Designing a nanobody against an ABM domain protein

The target is an ABM domain-containing protein from Pseudonocardiaceae, possibly one domain of a longer chain. Its binding site spans helices and neighbouring strands.

Target sequence: MTTTETGVFRVLLEIDIGDTPPSDFFAAWDRMAATAGRAPGILAQSLNAHTRETGRYFVVSEWDTPEDFRAFSAGEAHEELAKALKALGRTVSMTGMRQVRTSPPADPEERP

Starting nanobody: EVQLVESGGGLVQAGGSLRLSCVASGIFANLDQMAWYRQPPGNERDWVATIFDEYKWYADSVKGRFTVSRDNAKNTLYLQMNSLEPEDTATYYCWDQVQKIWGQGTLVTVSS

This is the structural model for those sequences.
Amino acid sequence: MTTTETGVFRVLLEIDIGDTPPSDFFAAWDRMAATAGRAPGILAQSLNAHTRETGRYFVVSEWDTPEDFRAFSAGEAHEELAKALKALGRTVSMTGMRQVRTSPPADPEERP
Amino acid sequence: EVQLVESGGGLVQAGGSLRLSCVASGIFANLDQMAWYRQPPGNERDWVATIFDEYKWYADSVKGRFTVSRDNAKNTLYLQMNSLEPEDTATYYCWDQVQKIWGQGTLVTVSS
Repeated sequence: MTTTETGVFRVLLEIDIGDTPPSDFFAAWDRMAATAGRAPGILAQSLNAHTRETGRYFVVSEWDTPEDFRAFSAGEAHEELAKALKALGRTVSMTGMRQVRTSPPADPEERP
Repeated sequence: EVQLVESGGGLVQAGGSLRLSCVASGIFANLDQMAWYRQPPGNERDWVATIFDEYKWYADSVKGRFTVSRDNAKNTLYLQMNSLEPEDTATYYCWDQVQKIWGQGTLVTVSS
């Protein structure tokens, strides 16, 4: 059996925006997300707030391949948008992950 | 406060080799997600190589000739450049993908 070549690649980005107004940060993220949404290999992206810590956010992006993520992150449009985001928050960590299992929701007819 | 300092550039004849170093310093210095870029004279900055966790990627123009590596004990990112061509002439920069910080660059000149 060959290696698993098709697992979704995910990047989890943790950001602390400190005292930046969240609306400024959301606007900057929305611009980045619009550009990322047109990138080859993009599957999904979300911005998530920490449930307890104010100013703490998590971005999840999902890609067909790690190379698709790398190509987007090296692009000129990404560079300009990344500068804007860096001005509004500090990247705490970045984690790459390969999907190894998935479980879709049950068929609606199988739920009570 | 991460700082990146490149070194190892210089003049080399075509076919030759150089090894560039990028020393990272500061409390959050980390070599897990780093890249090399280059800017040829009068041109835009181009992506060269990326190290992201266990992944290594190279631009097509340098595959097989350049190798990115790191030594965590020395907080140093390396770019080994073999079989250099005049088209490799550029200022080379390292990039910290997490902190969004560039180094100041080191000049490589490849003469025929």

All structures and binding effects here are computed, and none is measured. Residues are numbered sequentially along each chain, not by an antibody scheme. Mutations are in the nanobody, and each round is compared with the baseline, the best design so far.

Round 1. What does Tyr55Trp do in CDR2? Result: it is expected to hurt. Tyrosine rests against target Phe9 and Pro66. The larger tryptophan keeps both and reaches target Gly96 and Arg98, while nanobody Thr50 loses target Arg70. The contacts do not clearly explain the decline.

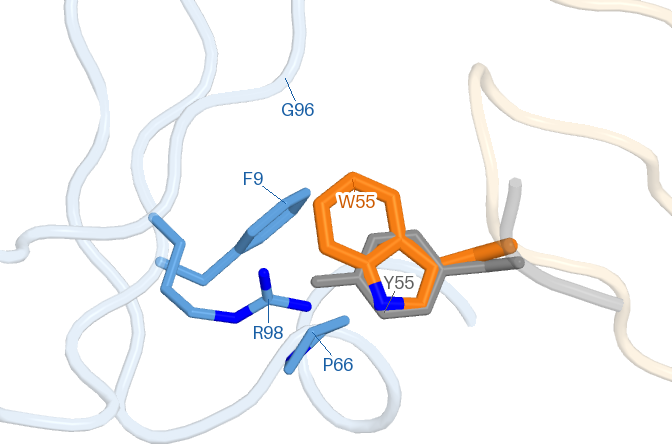
Tyr55Trp beside target Phe9, Pro66, Gly96 and Arg98, with the old side chain gray, the new one orange and target residues blue. In every panel, a dashed line is a polar contact in that particular model; the discussion ignores those that don't recur across predictions.

Round 2. How does Phe52Ile fare in CDR2? Result: the modelled interface deteriorates sharply, and the nanobody can no longer be placed reliably. Phenylalanine lies against target Phe9, Phe69, Met94 and Gly96. Isoleucine is also hydrophobic, but its shorter, branched shape probably cannot cover this patch as a flat ring does.

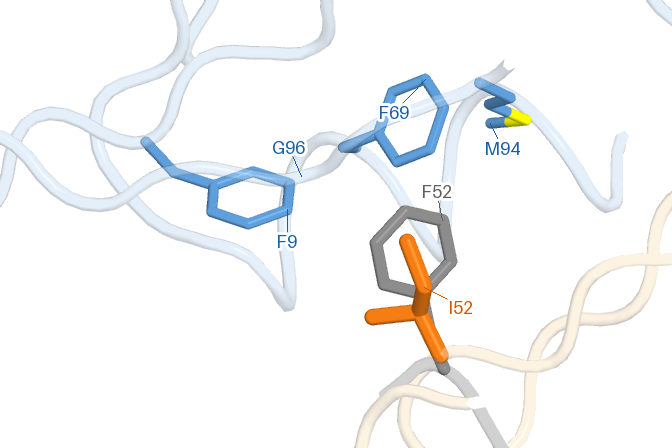
Phe52Ile with target Phe9, Phe69, Met94 and Gly96.

Round 3. What follows from Gln97Met in CDR3? Result: computed binding goes up. Glutamine hydrogen-bonds to target Ser73 and leans on Met94, whereas methionine only grazes target Phe69, Ser73 and Met94. These light contacts do not explain the gain, though a nonpolar chain may suit the largely hydrophobic surroundings. Met97 joins the baseline.

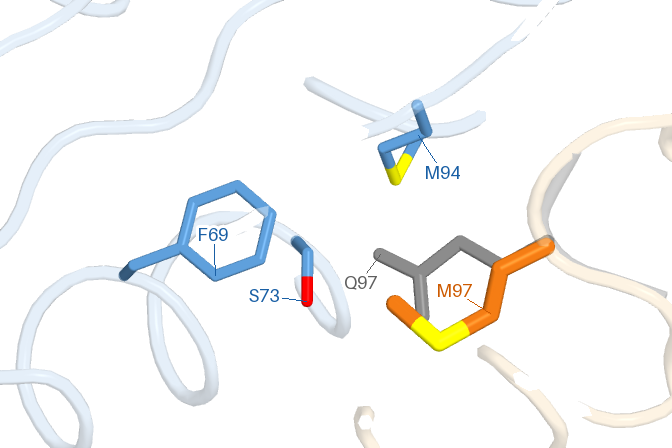
Gln97Met with target Phe69, Ser73 and Met94.

Round 4. What about Phe52Asn + Trp57Asn + Val98His? Result: the variant scores far below the baseline, with no dependable binding geometry. Two CDR2 rings become small amides: Phe52, and Trp57, which covers target Pro66, Glu67 and Arg70. In CDR3, a polar ring replaces the valine touching target Thr91. Lost hydrophobic contact is a likely cause, but no mutation is isolated.

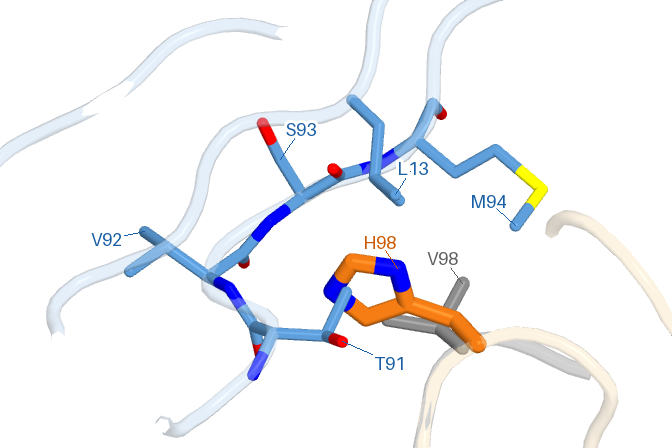
Val98His laid onto the earlier design's pose, near target Leu13, Thr91, Val92, Ser93 and Met94.

Round 5. How does Gln33Asp + Val98Ser + Gln99Val compare? Result: computed binding goes down steeply, and the pose becomes uncertain. In the baseline, CDR1's Gln33 hydrogen-bonds to the backbone of target Met94, Val98 meets target Thr91, and Gln99 brushes target Lys86 and Thr91. Aspartate cannot donate that hydrogen bond and serine offers less nonpolar surface, so either may contribute.

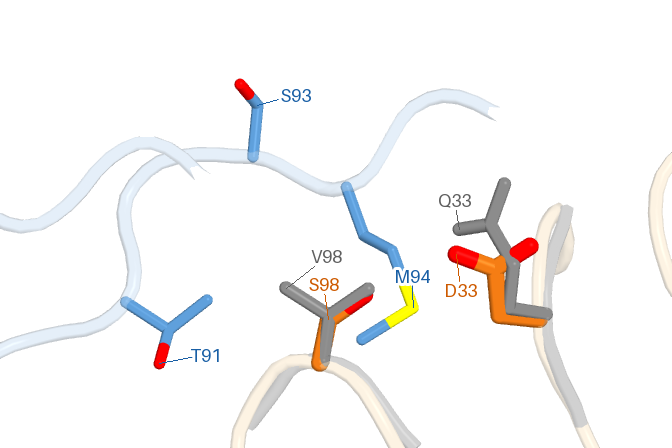
Val98Ser and Gln33Asp laid onto the earlier design's pose, near target Thr91, Ser93 and Met94.

Round 6. What comes of Gln33Asn + Phe52Trp + Asp53Asn? Result: the combination is expected to hurt. Tryptophan keeps phenylalanine's partners and adds target Val11 and Thr95, but positions 33 and 53 lose their hydrogen bonds to the backbone of target Met94 and Gly96, respectively. The bulkier ring may push its neighbours away from the strand, though it is not tested alone.

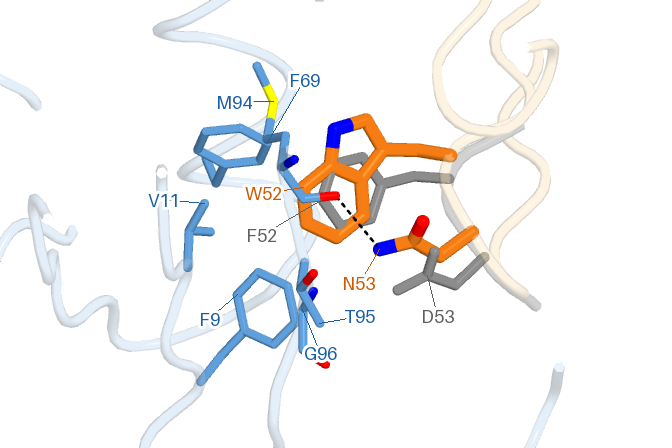
Phe52Trp and Asp53Asn with target Phe9, Val11, Phe69, Met94, Thr95 and Gly96.

Round 7. What happens with Lys100Gly in CDR3? Result: computed binding is essentially unchanged. Lysine lies along target Ala82 and Lys86, with a backbone hydrogen bond to the latter, while glycine only skims Lys86. Removing a positive charge beside a target lysine may offset the lost contact. Lys100 stays for now.

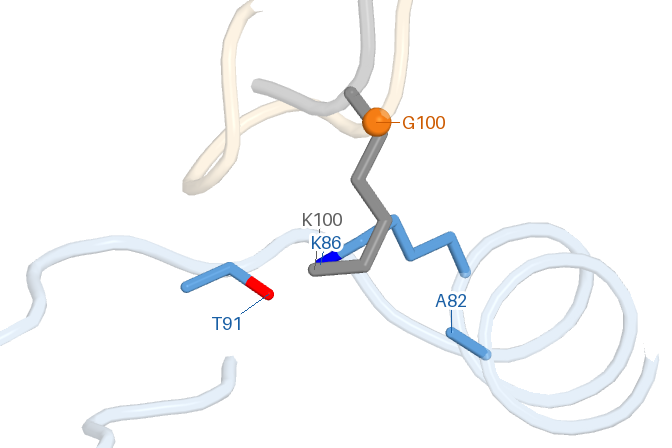
Lys100Gly with target Ala82, Lys86 and Thr91.

Round 8. Where does Phe52Met leave the design? Result: it scores below the baseline. Methionine keeps target Phe9 and Phe69 but gives up Met94 and Gly96, and nanobody Tyr55 loses target Phe9. A flexible chain seems to cover only part of the ring's patch.

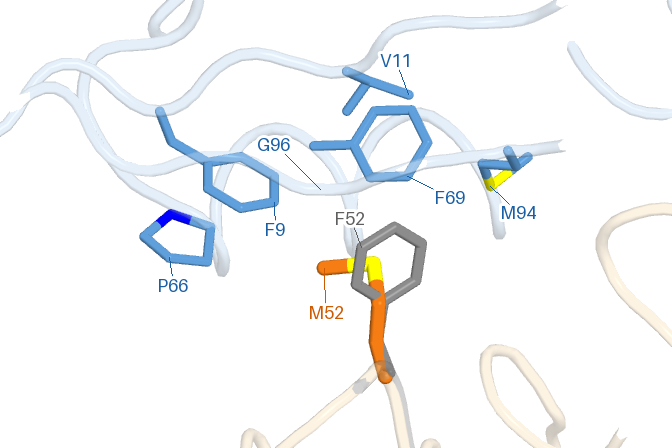
Phe52Met with target Phe9, Val11, Pro66, Phe69, Met94 and Gly96.

Round 9. What is the effect of Lys100Ala? Result: the modelled interface improves. Alanine loses the backbone hydrogen bond but nestles against target Ala82, Lys83 and Lys86, and nanobody Glu1 gains a salt bridge to target Lys86. Glycine removes the charge too, without benefit, so the methyl group probably matters, adding contact and favoring a less floppy loop. Ala100 is carried forward.

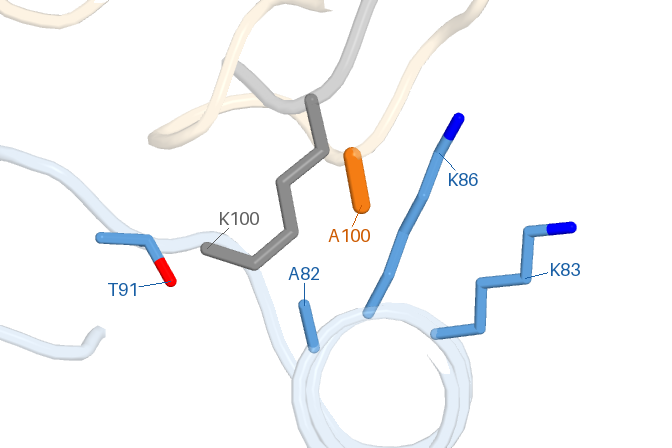
Lys100Ala with target Ala82, Lys83, Lys86 and Thr91.

Round 10. How does Phe52Tyr perform? Result: computed binding goes down. The added hydroxyl hydrogen-bonds to the backbone of target Met94, but the ring loses target Val11 and Thr95, which phenylalanine touches in this baseline. Nanobody Gln33 and Val98 also stop pressing against target Met94. The new bond apparently costs a closer fit.

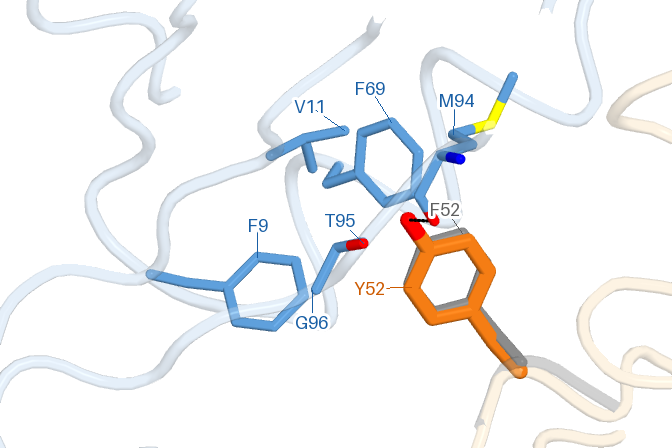
Phe52Tyr with target Phe9, Val11, Phe69, Met94, Thr95 and Gly96.

Round 11. What does Gln33Asn do alone? Result: it scores about level with the baseline. One carbon shorter, asparagine loses the hydrogen bond to the backbone of target Met94 and makes only glancing contact. That bond seems dispensable in this setting, and Gln33 remains.

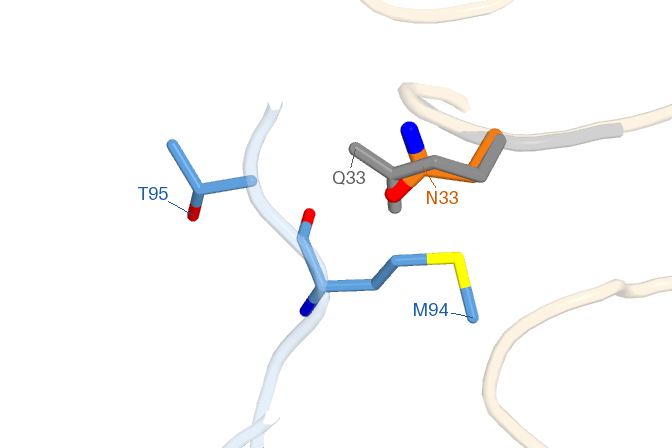
Gln33Asn with target Met94 and Thr95.

Round 12. What about Gln33Asn + Asp53Asn + Gln99Asn? Result: the trio is expected to help. Asn33 hydrogen-bonds to the backbone of target Met94, and Asn53 to that of both Met94 and Gly96, where aspartate reaches only Gly96. Asn99 retains a backbone hydrogen bond to target Lys86, and nanobody Ala100 gains one. Amides can both donate and accept hydrogen bonds, which plausibly suits an exposed strand, but credit cannot be divided. All three enter the baseline.

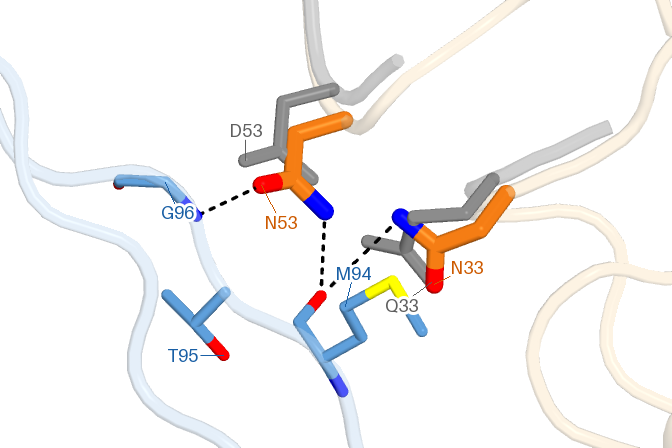
Asp53Asn and Gln33Asn with target Met94, Thr95 and Gly96.

Round 13. What does Asn33Tyr bring? Result: the modelled interface deteriorates. Tyrosine trades the bond to the backbone of target Met94 for contact with target Phe69, Ser73 and Met94, including a hydrogen bond to Ser73. Nanobody Asn53 loses its own Met94 bond, and framework Tyr37 and Trp47 lose target Ala74. The large ring may shift the whole nanobody.

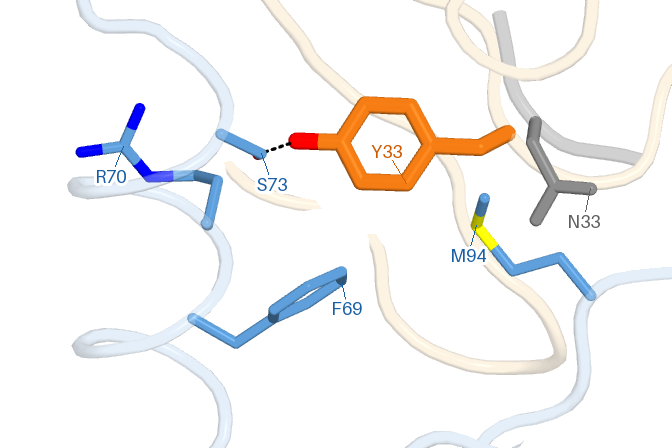
Asn33Tyr with target Phe69, Arg70, Ser73 and Met94.

Round 14. How does Phe52Tyr fare on the current baseline? Result: it scores below phenylalanine. The ring again loses target Val11 and Thr95, this time without forming a hydrogen bond. Nanobody Asn53 loses its bond to target Met94, and nanobody Glu44 approaches the like-charged target Glu76. The hydroxyl appears to disturb the fit here too.

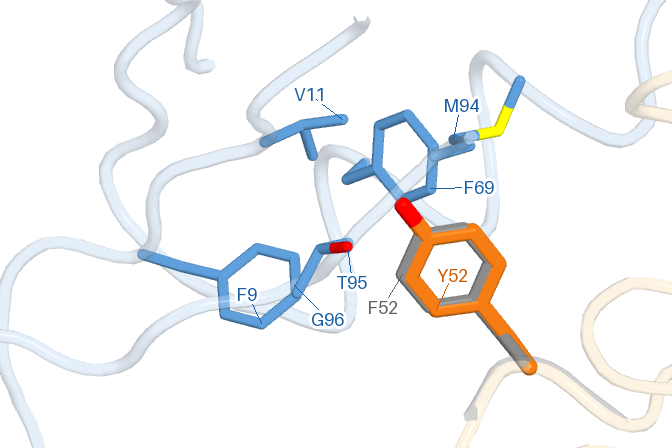
Phe52Tyr with target Phe9, Val11, Phe69, Met94, Thr95 and Gly96.

Round 15. What follows from Phe52Tyr + Trp57Phe + Ala100Val? Result: computed binding goes down heavily. Tyr52 hydrogen-bonds to the backbone of target Gly96 but loses Val11 and Thr95. Phe57 keeps target Pro66 and Arg70 while exchanging Phe69 for Glu67, and Val100 preserves alanine's contacts. The framework also lets go of target Ala74. Tyr52 alone costs less, so the other mutations probably add to the loss.

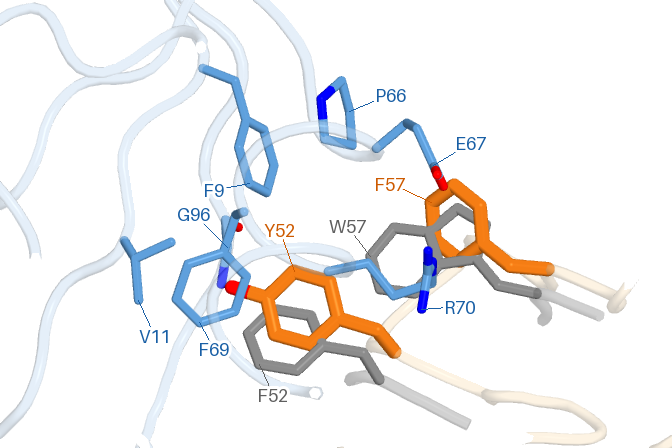
Phe52Tyr and Trp57Phe with target Phe9, Val11, Pro66, Glu67, Phe69, Arg70 and Gly96.

Round 16. What does Phe28Trp do in CDR1? Result: the modelled interface is about the same. Either ring sits against target Arg90, as aromatic faces often do with arginine. The larger one finds no new partner, and Phe28 stays.

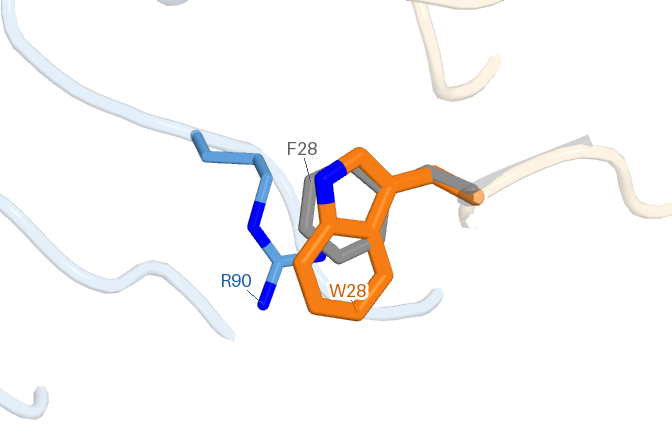
Phe28Trp with target Arg90.

Round 17. How does Asn33Ser + Lys56Pro + Asn99Thr compare? Result: it is expected to hurt badly, and no trustworthy pose emerges. Asn33 and Asn99 make the baseline's hydrogen bonds to target Met94 and Lys86, while Lys56 has no steady partner. Serine may be too short, or proline may distort CDR2 between Tyr55 and Trp57, but the effects cannot be separated.

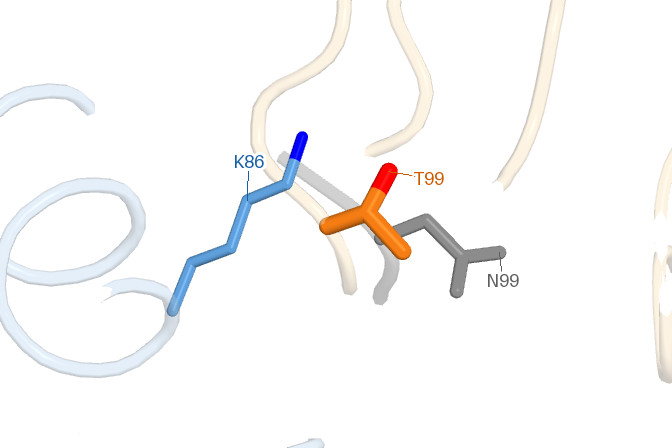
Asn99Thr laid onto the earlier design's pose, near target Lys86.

The best design is that of round 12, carrying Gln33Asn + Asp53Asn + Gln97Met + Gln99Asn + Lys100Ala. It scores far above the start, with a confidently predicted interface.

Final nanobody: EVQLVESGGGLVQAGGSLRLSCVASGIFANLDNMAWYRQPPGNERDWVATIFNEYKWYADSVKGRFTVSRDNAKNTLYLQMNSLEPEDTATYYCWDMVNAIWGQGTLVTVSS

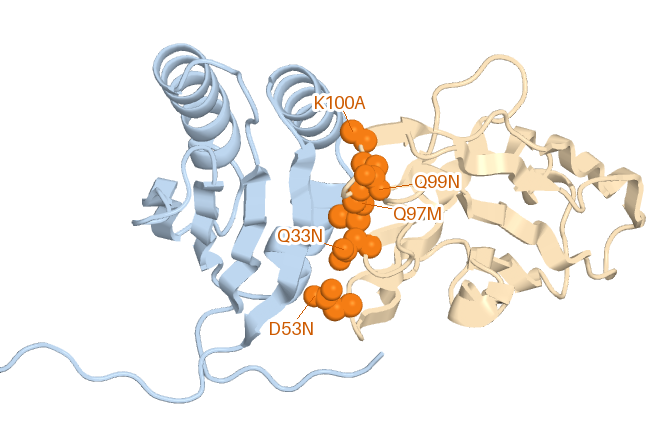
The whole final complex, with the target pale blue, the nanobody pale orange and side chains differing from the start as orange spheres.

What does this target want from a binder? The predictions favor phenylalanine at nanobody position 52, against target Val11, Phe69 and Met94 to Gly96. Beside it, Tyr55 covers target Phe9 and Pro66, and Trp57 covers target Pro66, Phe69 and Arg70. Asparagines at 33 and 53, favored together with Asn99, hydrogen-bond to the target's strand backbone. In CDR3, the predictions prefer methionine at 97 near target Met94 and a small, neutral alanine at 100 against target Ala82, Lys83 and Lys86, while retaining Val98 beside target Thr91. Either phenylalanine or tryptophan serves at 28.

The predictions disfavor aliphatic chains or tyrosine at 52, tryptophan at 55 and tyrosine at 33. Polar replacements at 57 and 98 and proline at 56 are suspect, though seen only in combinations. An added contact or hydrogen bond is not expected to help if it unsettles its neighbours.